Scientist: The target is the SUKH-4 immunity protein from Actinomycetes.

Target sequence: MCALFDPPEPRRVSPGEYPVWDQALALLNRDLAVTLPQLEPLRLLALPSYAVDDPEDEPENVYVAMTNGEWHGNYLDPNSQDSLASALASVADAAQETVMELLWQAWPLCPEHGLGMHPREDAEEQLSWWCAGERLRRDSAHIHAAVGALEALG

Starting minibinder: PPPPLFSPEERDRLRRRLLRMNQEGFNVSVIAKFSEEELERAFAILAEHEDDEEAAEALLEAFQ

Colleague: Every structure and every effect on binding here comes from computation, not from experiment.

Scientist: The first round changes the binder's E to R at position 10, S to A at 29, E to R at 57 and L to R at 60. Is that bad news for binding?

Colleague: No, good news: predicted binding rises, and this becomes the incumbent, our best design so far. In binder helix 4, L60 has no steady contact, whereas R60 forms a salt bridge with target E134 and lies against target L136. Binder position 57 keeps its L136 contact, R10 and A29 make no lasting contacts, and binder L19 gains target W104. Positive charge near E134 may help, but no single mutation can take the credit.

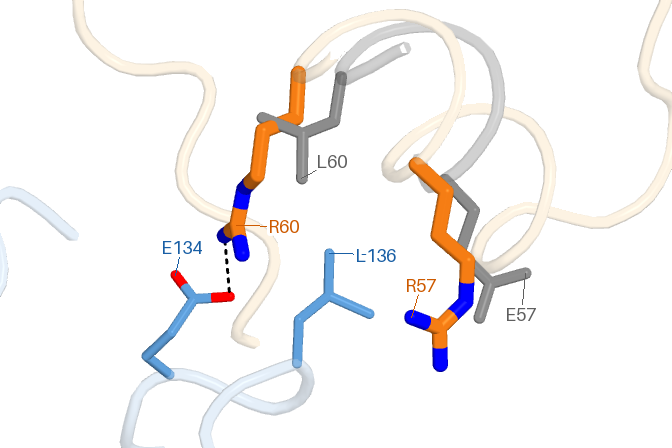
E to R at 57 and L to R at 60 near target E134 and L136, with old side chains gray, new ones orange and target residues blue. These views use one predicted model apiece and draw its polar contacts as dashes; the discussion ignores those that don't recur across predictions.

Scientist: Would ordering G to K at position 25, F to W at 26, N to Y at 27 and R to E at 60 give me a better binder?

Colleague: No, a far worse one is predicted, with no reliable placement on the target. The incumbent's G25 and N27 hydrogen-bond to the backbone of target R135 and H113, respectively, while its F26 rests on R135 and L136. A bulkier loop may not fit, and binder E60 could repel target E134.

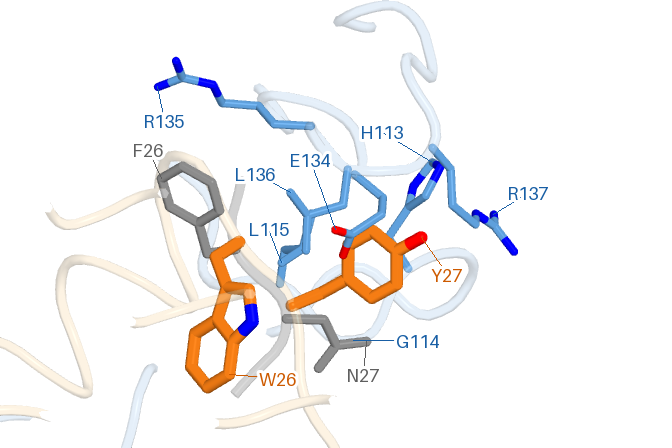
N to Y at 27 and F to W at 26, overlaid on the earlier pose near target H113, R135 and L136.

Scientist: What does N to S at position 22 do to binding strength?

Colleague: Predicted strength decreases, so the incumbent stays. Its N22, in helix 1, hydrogen-bonds to the backbone of target G114 and G116 and touches L115. The shorter serine keeps only the G116 bond, and neighbouring binder Q23 loses its hold on target H118.

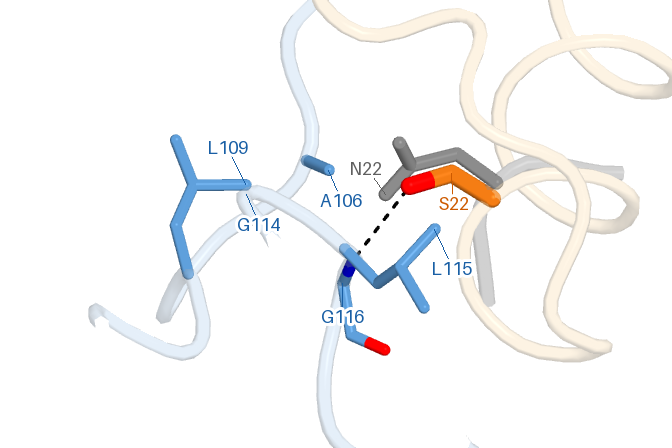
N to S at 22 beside target G114, L115 and G116.

Scientist: Would you expect Q to F at position 23 to help engagement?

Colleague: No, I expect it to hinder engagement severely. Binder Q23 fits against target M100, G116 and H118, with a hydrogen bond from its backbone to H118. The variant cannot be placed confidently, perhaps because a rigid ring cannot follow glutamine's slender path.

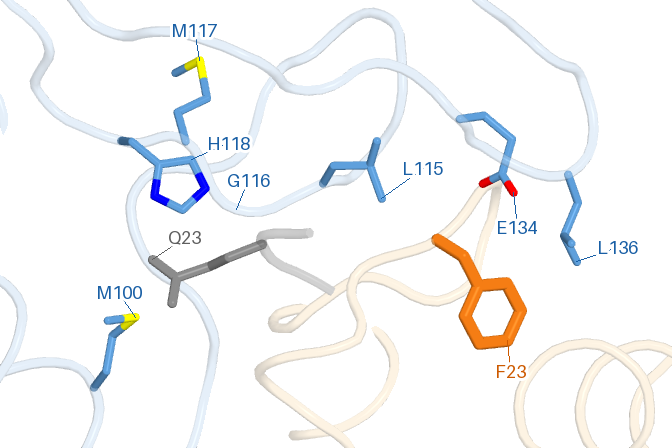
Q to F at 23, overlaid on the earlier pose near target M100, G116 and H118.

Scientist: If Q to V at position 23 were built, would it beat the incumbent?

Colleague: Probably not; it is predicted to fall far short, with no convincing bound arrangement. Valine is smaller than glutamine, so bulk alone cannot explain both failures. Reach and polarity may matter beside target G116.

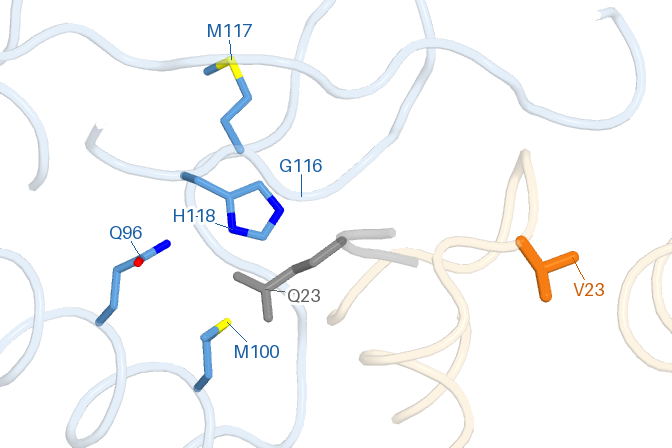
Q to V at 23, overlaid on the earlier pose near target M100, G116 and H118.

Scientist: Is A to L at position 32 bad news?

Colleague: No, modelled binding rises, and L32 joins the incumbent. In binder helix 2, alanine only grazes target Q105, while leucine reaches target W104, plausibly covering more of its hydrophobic ring. Other contacts shift too. Binder E24 gains a backbone hydrogen bond to target R135, binder N22 loses its bond to target G114, and binder Q23 loses its contact with target M100 and its bond to H118.

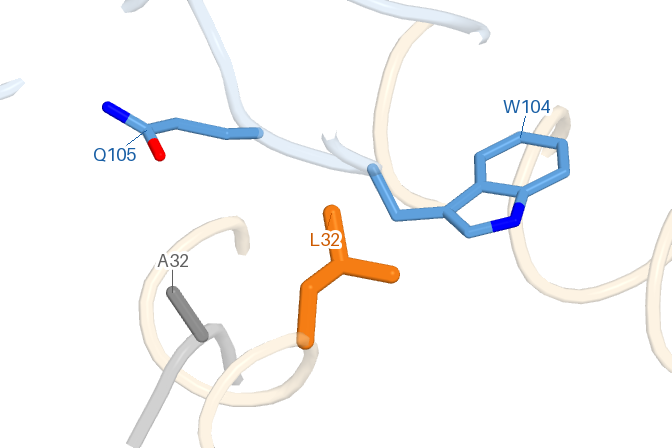
A to L at 32 near target W104 and Q105, with the old binder overlaid on the new pose.

Scientist: Would I get a better binder by ordering Q to V at position 23, E to R at 24, G to D at 25 and E to R at 40?

Colleague: No, the prediction is far worse, with no dependable pose. The incumbent's Q23 bonds to the backbone of target M117, and its E24 and G25 use their backbones to bond to target R135. Disturbing that stretch seems a likelier cause than changing binder E40, which has no steady contact.

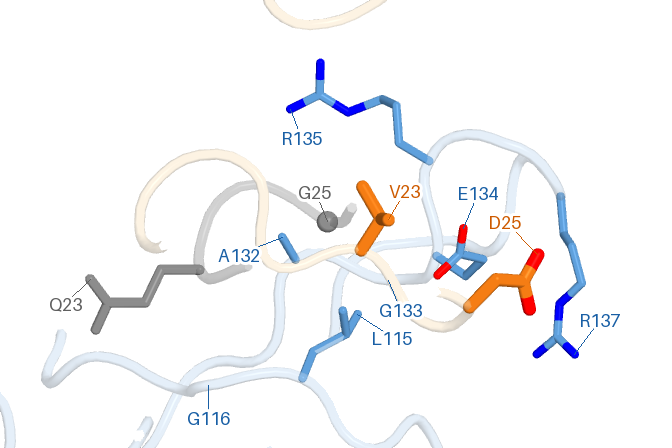
Q to V at 23 and G to D at 25, overlaid on the earlier pose near target G116 and R135.

Scientist: How does K to N at position 33 affect binding strength?

Colleague: Computed strength decreases. K33, in binder helix 2, leans on target Q105, while asparagine makes no lasting contact, probably because it is too short. Lysine stays.

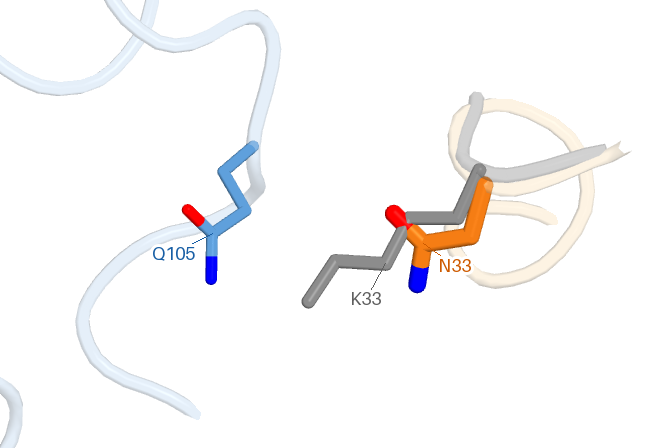
K to N at 33 beside target Q105.

Scientist: Would you expect Q to V at position 23 alone to help, now that L32 is present?

Colleague: No, it is predicted to hinder engagement greatly, again leaving the placement uncertain. Binder Q23 now lies against target G116 and bonds to the M117 backbone. Valine's side chain cannot form that hydrogen bond.

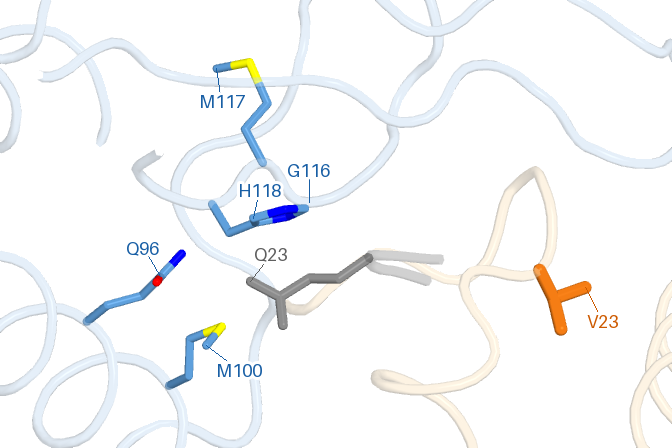
Q to V at 23, overlaid on the earlier pose near target G116 and M117.

Scientist: Assuming N to W at position 22 were built, would it beat the incumbent?

Colleague: Probably not; its predicted binding falls far short. Where asparagine meets target L115 and G116, tryptophan also reaches Q105, A106, L109 and G114. Despite further gains elsewhere, binder D12, R16 and L19 lose contact with target W104, E101 and A106, respectively. The large ring may lever helix 1 out of its seat.

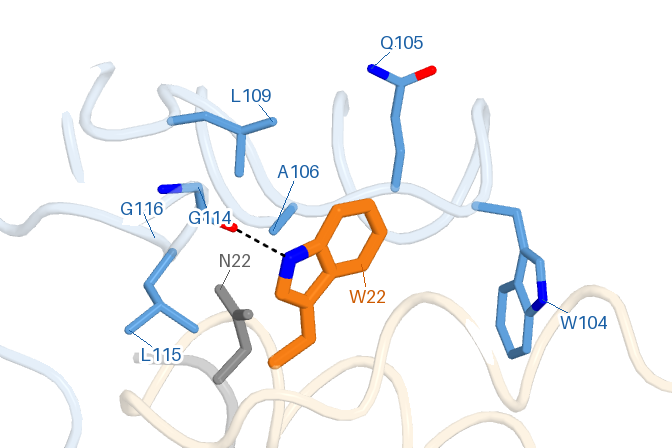
N to W at 22 among target Q105, A106, L109 and L115.

Scientist: Take R to K at position 16, E to K at 24, G to N at 25 and F to R at 26. Bad news?

Colleague: Yes, predicted binding suffers badly, and no trustworthy pose emerges. The incumbent's R16 forms a salt bridge with target E101, and its residues 24 to 26 hold target R135. Adding positive charges near that arginine while removing the loop's glycine and aromatic ring could be responsible.

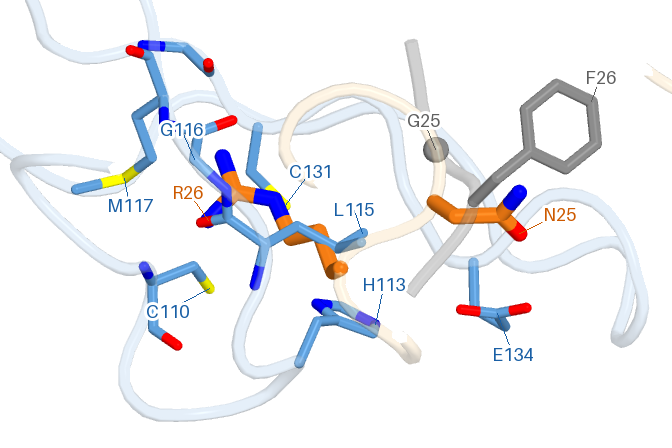
F to R at 26 and G to N at 25, overlaid on the earlier pose near target L115, W130 and E134.

Scientist: Would ordering N to S at position 22 on the present incumbent give me a better binder?

Colleague: Yes, a better one is predicted, and S22 is carried forward. Serine keeps the bond to the target G116 backbone but gives up L115. Binder N27 also loosens from target L115, and binder E24 loses its bond to target R135, so the contacts don't explain the gain. This mutation hurts before L32 arrives. Perhaps it costs less now because the bonds to target G114 and H118 are already gone.

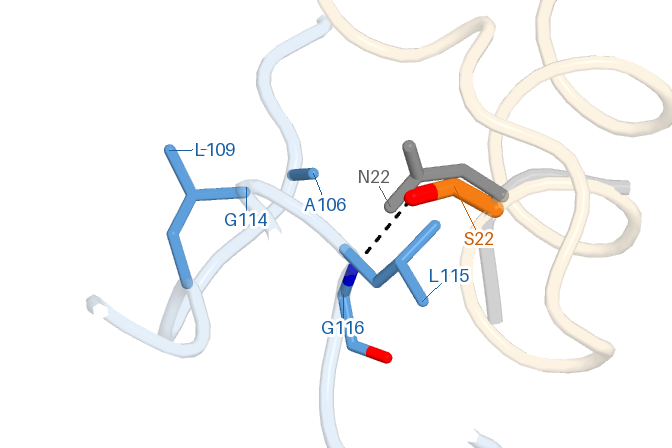
N to S at 22 beside target L115 and G116.

Scientist: What is the impact of N to K at position 27?

Colleague: Predicted binding strength decreases sharply. In the binder's loop, N27 only brushes target H113, G114, L115 and E134. Lysine settles against E134 without a salt bridge, and binder L32 gains target Q105. Those contacts leave so large a drop unexplained.

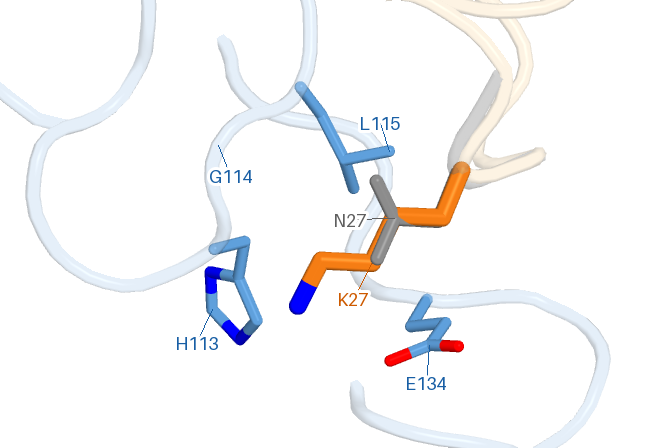
N to K at 27 near target H113, L115 and E134.

Scientist: Would you expect help from R to I at position 15, N to Q at 27, E to M at 53 and R to L at 57?

Colleague: No, I expect them to hinder engagement. Binder Q27 gains a bond to the target H113 backbone, binder I15 still meets target W104, and binder M53 and L57 still meet target L136. However, binder D12, R16 and L19 all lose W104, which may outweigh the gain.

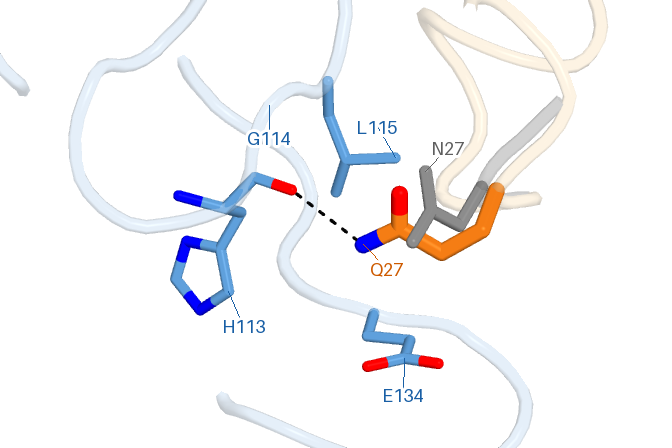
N to Q at 27 near target H113, L115 and E134.

Scientist: If built, would E to R at position 24 beat the incumbent?

Colleague: Probably not; it falls far short in the prediction and has no reliable pose. Binder E24 only skims target A132 and R135, but charge acts at a distance. An arginine here could turn attraction to R135 into repulsion.

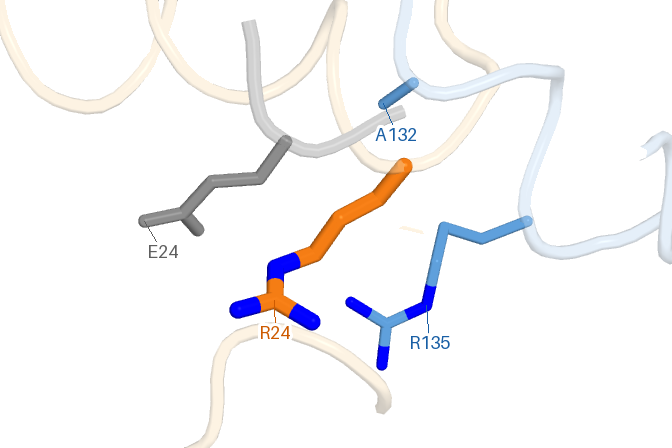
E to R at 24, overlaid on the earlier pose near target A132 and R135.

Scientist: Is L to R at position 19 bad news for binding?

Colleague: Yes, modelled binding suffers heavily, and the binder's placement becomes uncertain. Its L19 nestles among target M100, W104, Q105 and A106. Burying a long, charged side chain in that largely nonpolar spot is probably costly.

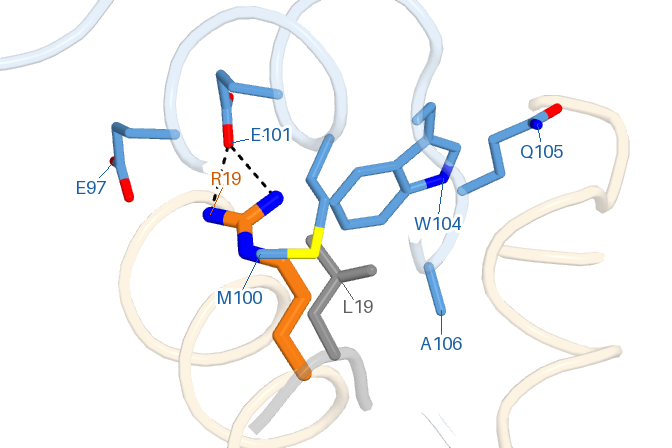
L to R at 19 among target M100, W104, Q105 and A106.

Scientist: Would ordering L to M at position 19, E to Q at 24, L to M at 32 and E to W at 53 get me a better binder?

Colleague: No, a much worse one is predicted, without a credible pose. The set alters the well-seated binder L19, the charge near target R135, a now light contact with target W104, and a contact with target L136. Their separate effects are unclear.

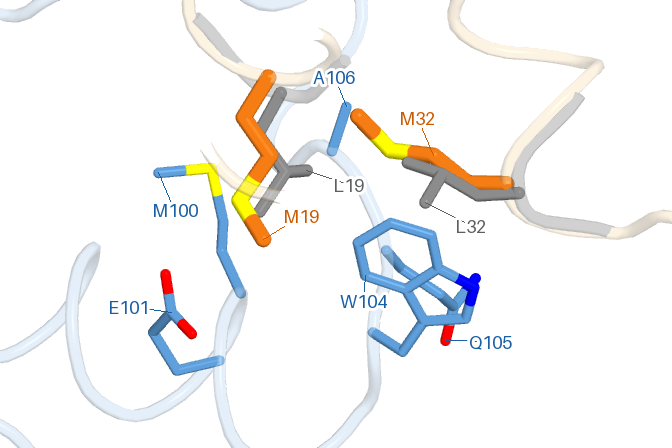
L to M at 19 and at 32 near target M100, W104 and A106.

Scientist: How does L to P at position 5 affect binding strength?

Colleague: Predicted strength is essentially unaffected, so the incumbent keeps L5. Neither residue in this binder loop makes steady contact with the target.

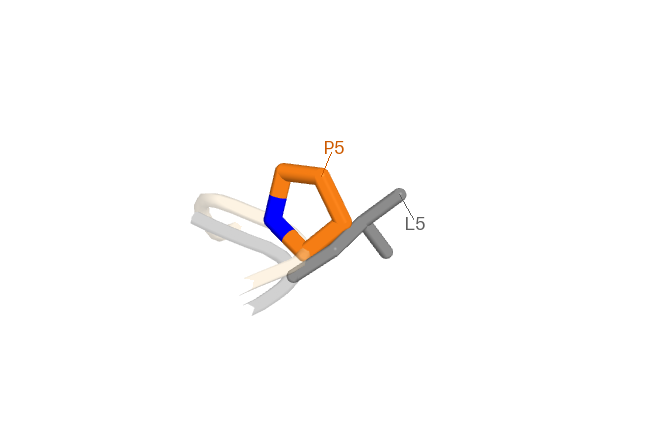
L to P at 5, with no target residue close enough to draw.

Scientist: Would R to E at position 15, Q to M at 23, G to D at 25 and N to L at 27 help engagement?

Colleague: No, they are expected to hinder it severely, with no clear bound arrangement. Binder R15 normally rests on target W104. Methionine lacks the amide with which binder Q23 bonds to target M117, and replacing binder G25 may distort the backbone pairing with target R135. Any of these changes could contribute.

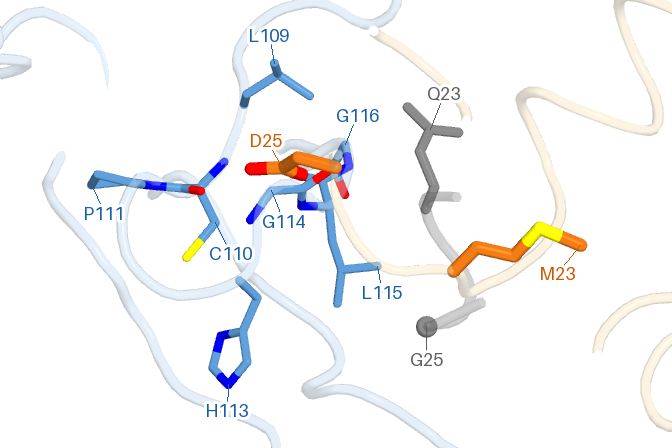
Q to M at 23 and G to D at 25, overlaid on the earlier pose near target H113, L115 and G116.

Scientist: Which design comes out best?

Colleague: The one carrying R10, S22, A29, L32, R57 and R60. It is predicted to bind far better than the start, with a confidently modelled interface.

Final sequence: PPPPLFSPERRDRLRRRLLRMSQEGFNVAVILKFSEEELERAFAILAEHEDDEEAARALREAFQ

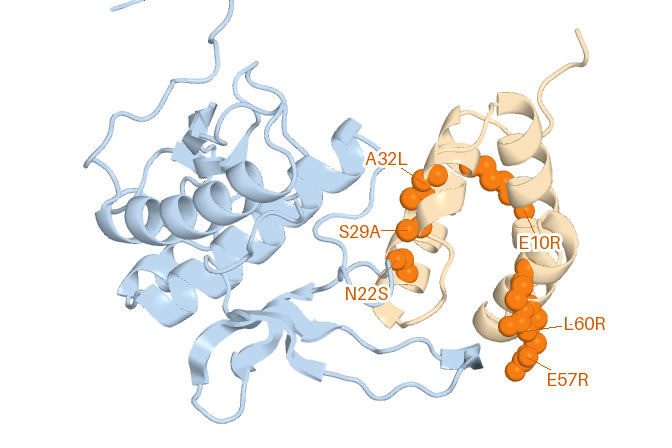
The final complex, with the target pale blue, the binder pale orange and side chains that differ from the start as orange spheres.

Scientist: What does this target want from a binder?

Colleague: The predictions favor a helix that lays binder D12, R15, R16 and a hydrophobic L19 against target W104, with the positive R16 paired to target E101. Nearby, they prefer leucine to alanine at binder position 32, and lysine to asparagine at 33.

They also favor hydrogen bonds to the target's backbone: binder S22 to G116, binder Q23 to M117 and binder G25 to R135. Position 22 suits a small polar residue, with serine preferred only alongside L32. Target L136 is covered by the binder's aromatic F26 and its long E53, R57 and R60 side chains.

On the binder, the predictions argue against arginine at 19 or 24, tryptophan at 22, valine or phenylalanine at 23, and lysine at 27. Every set that replaces G25 also fares badly, though that change is never isolated. Extra contacts at one position appear to be a poor trade when they loosen helix 1 from target W104.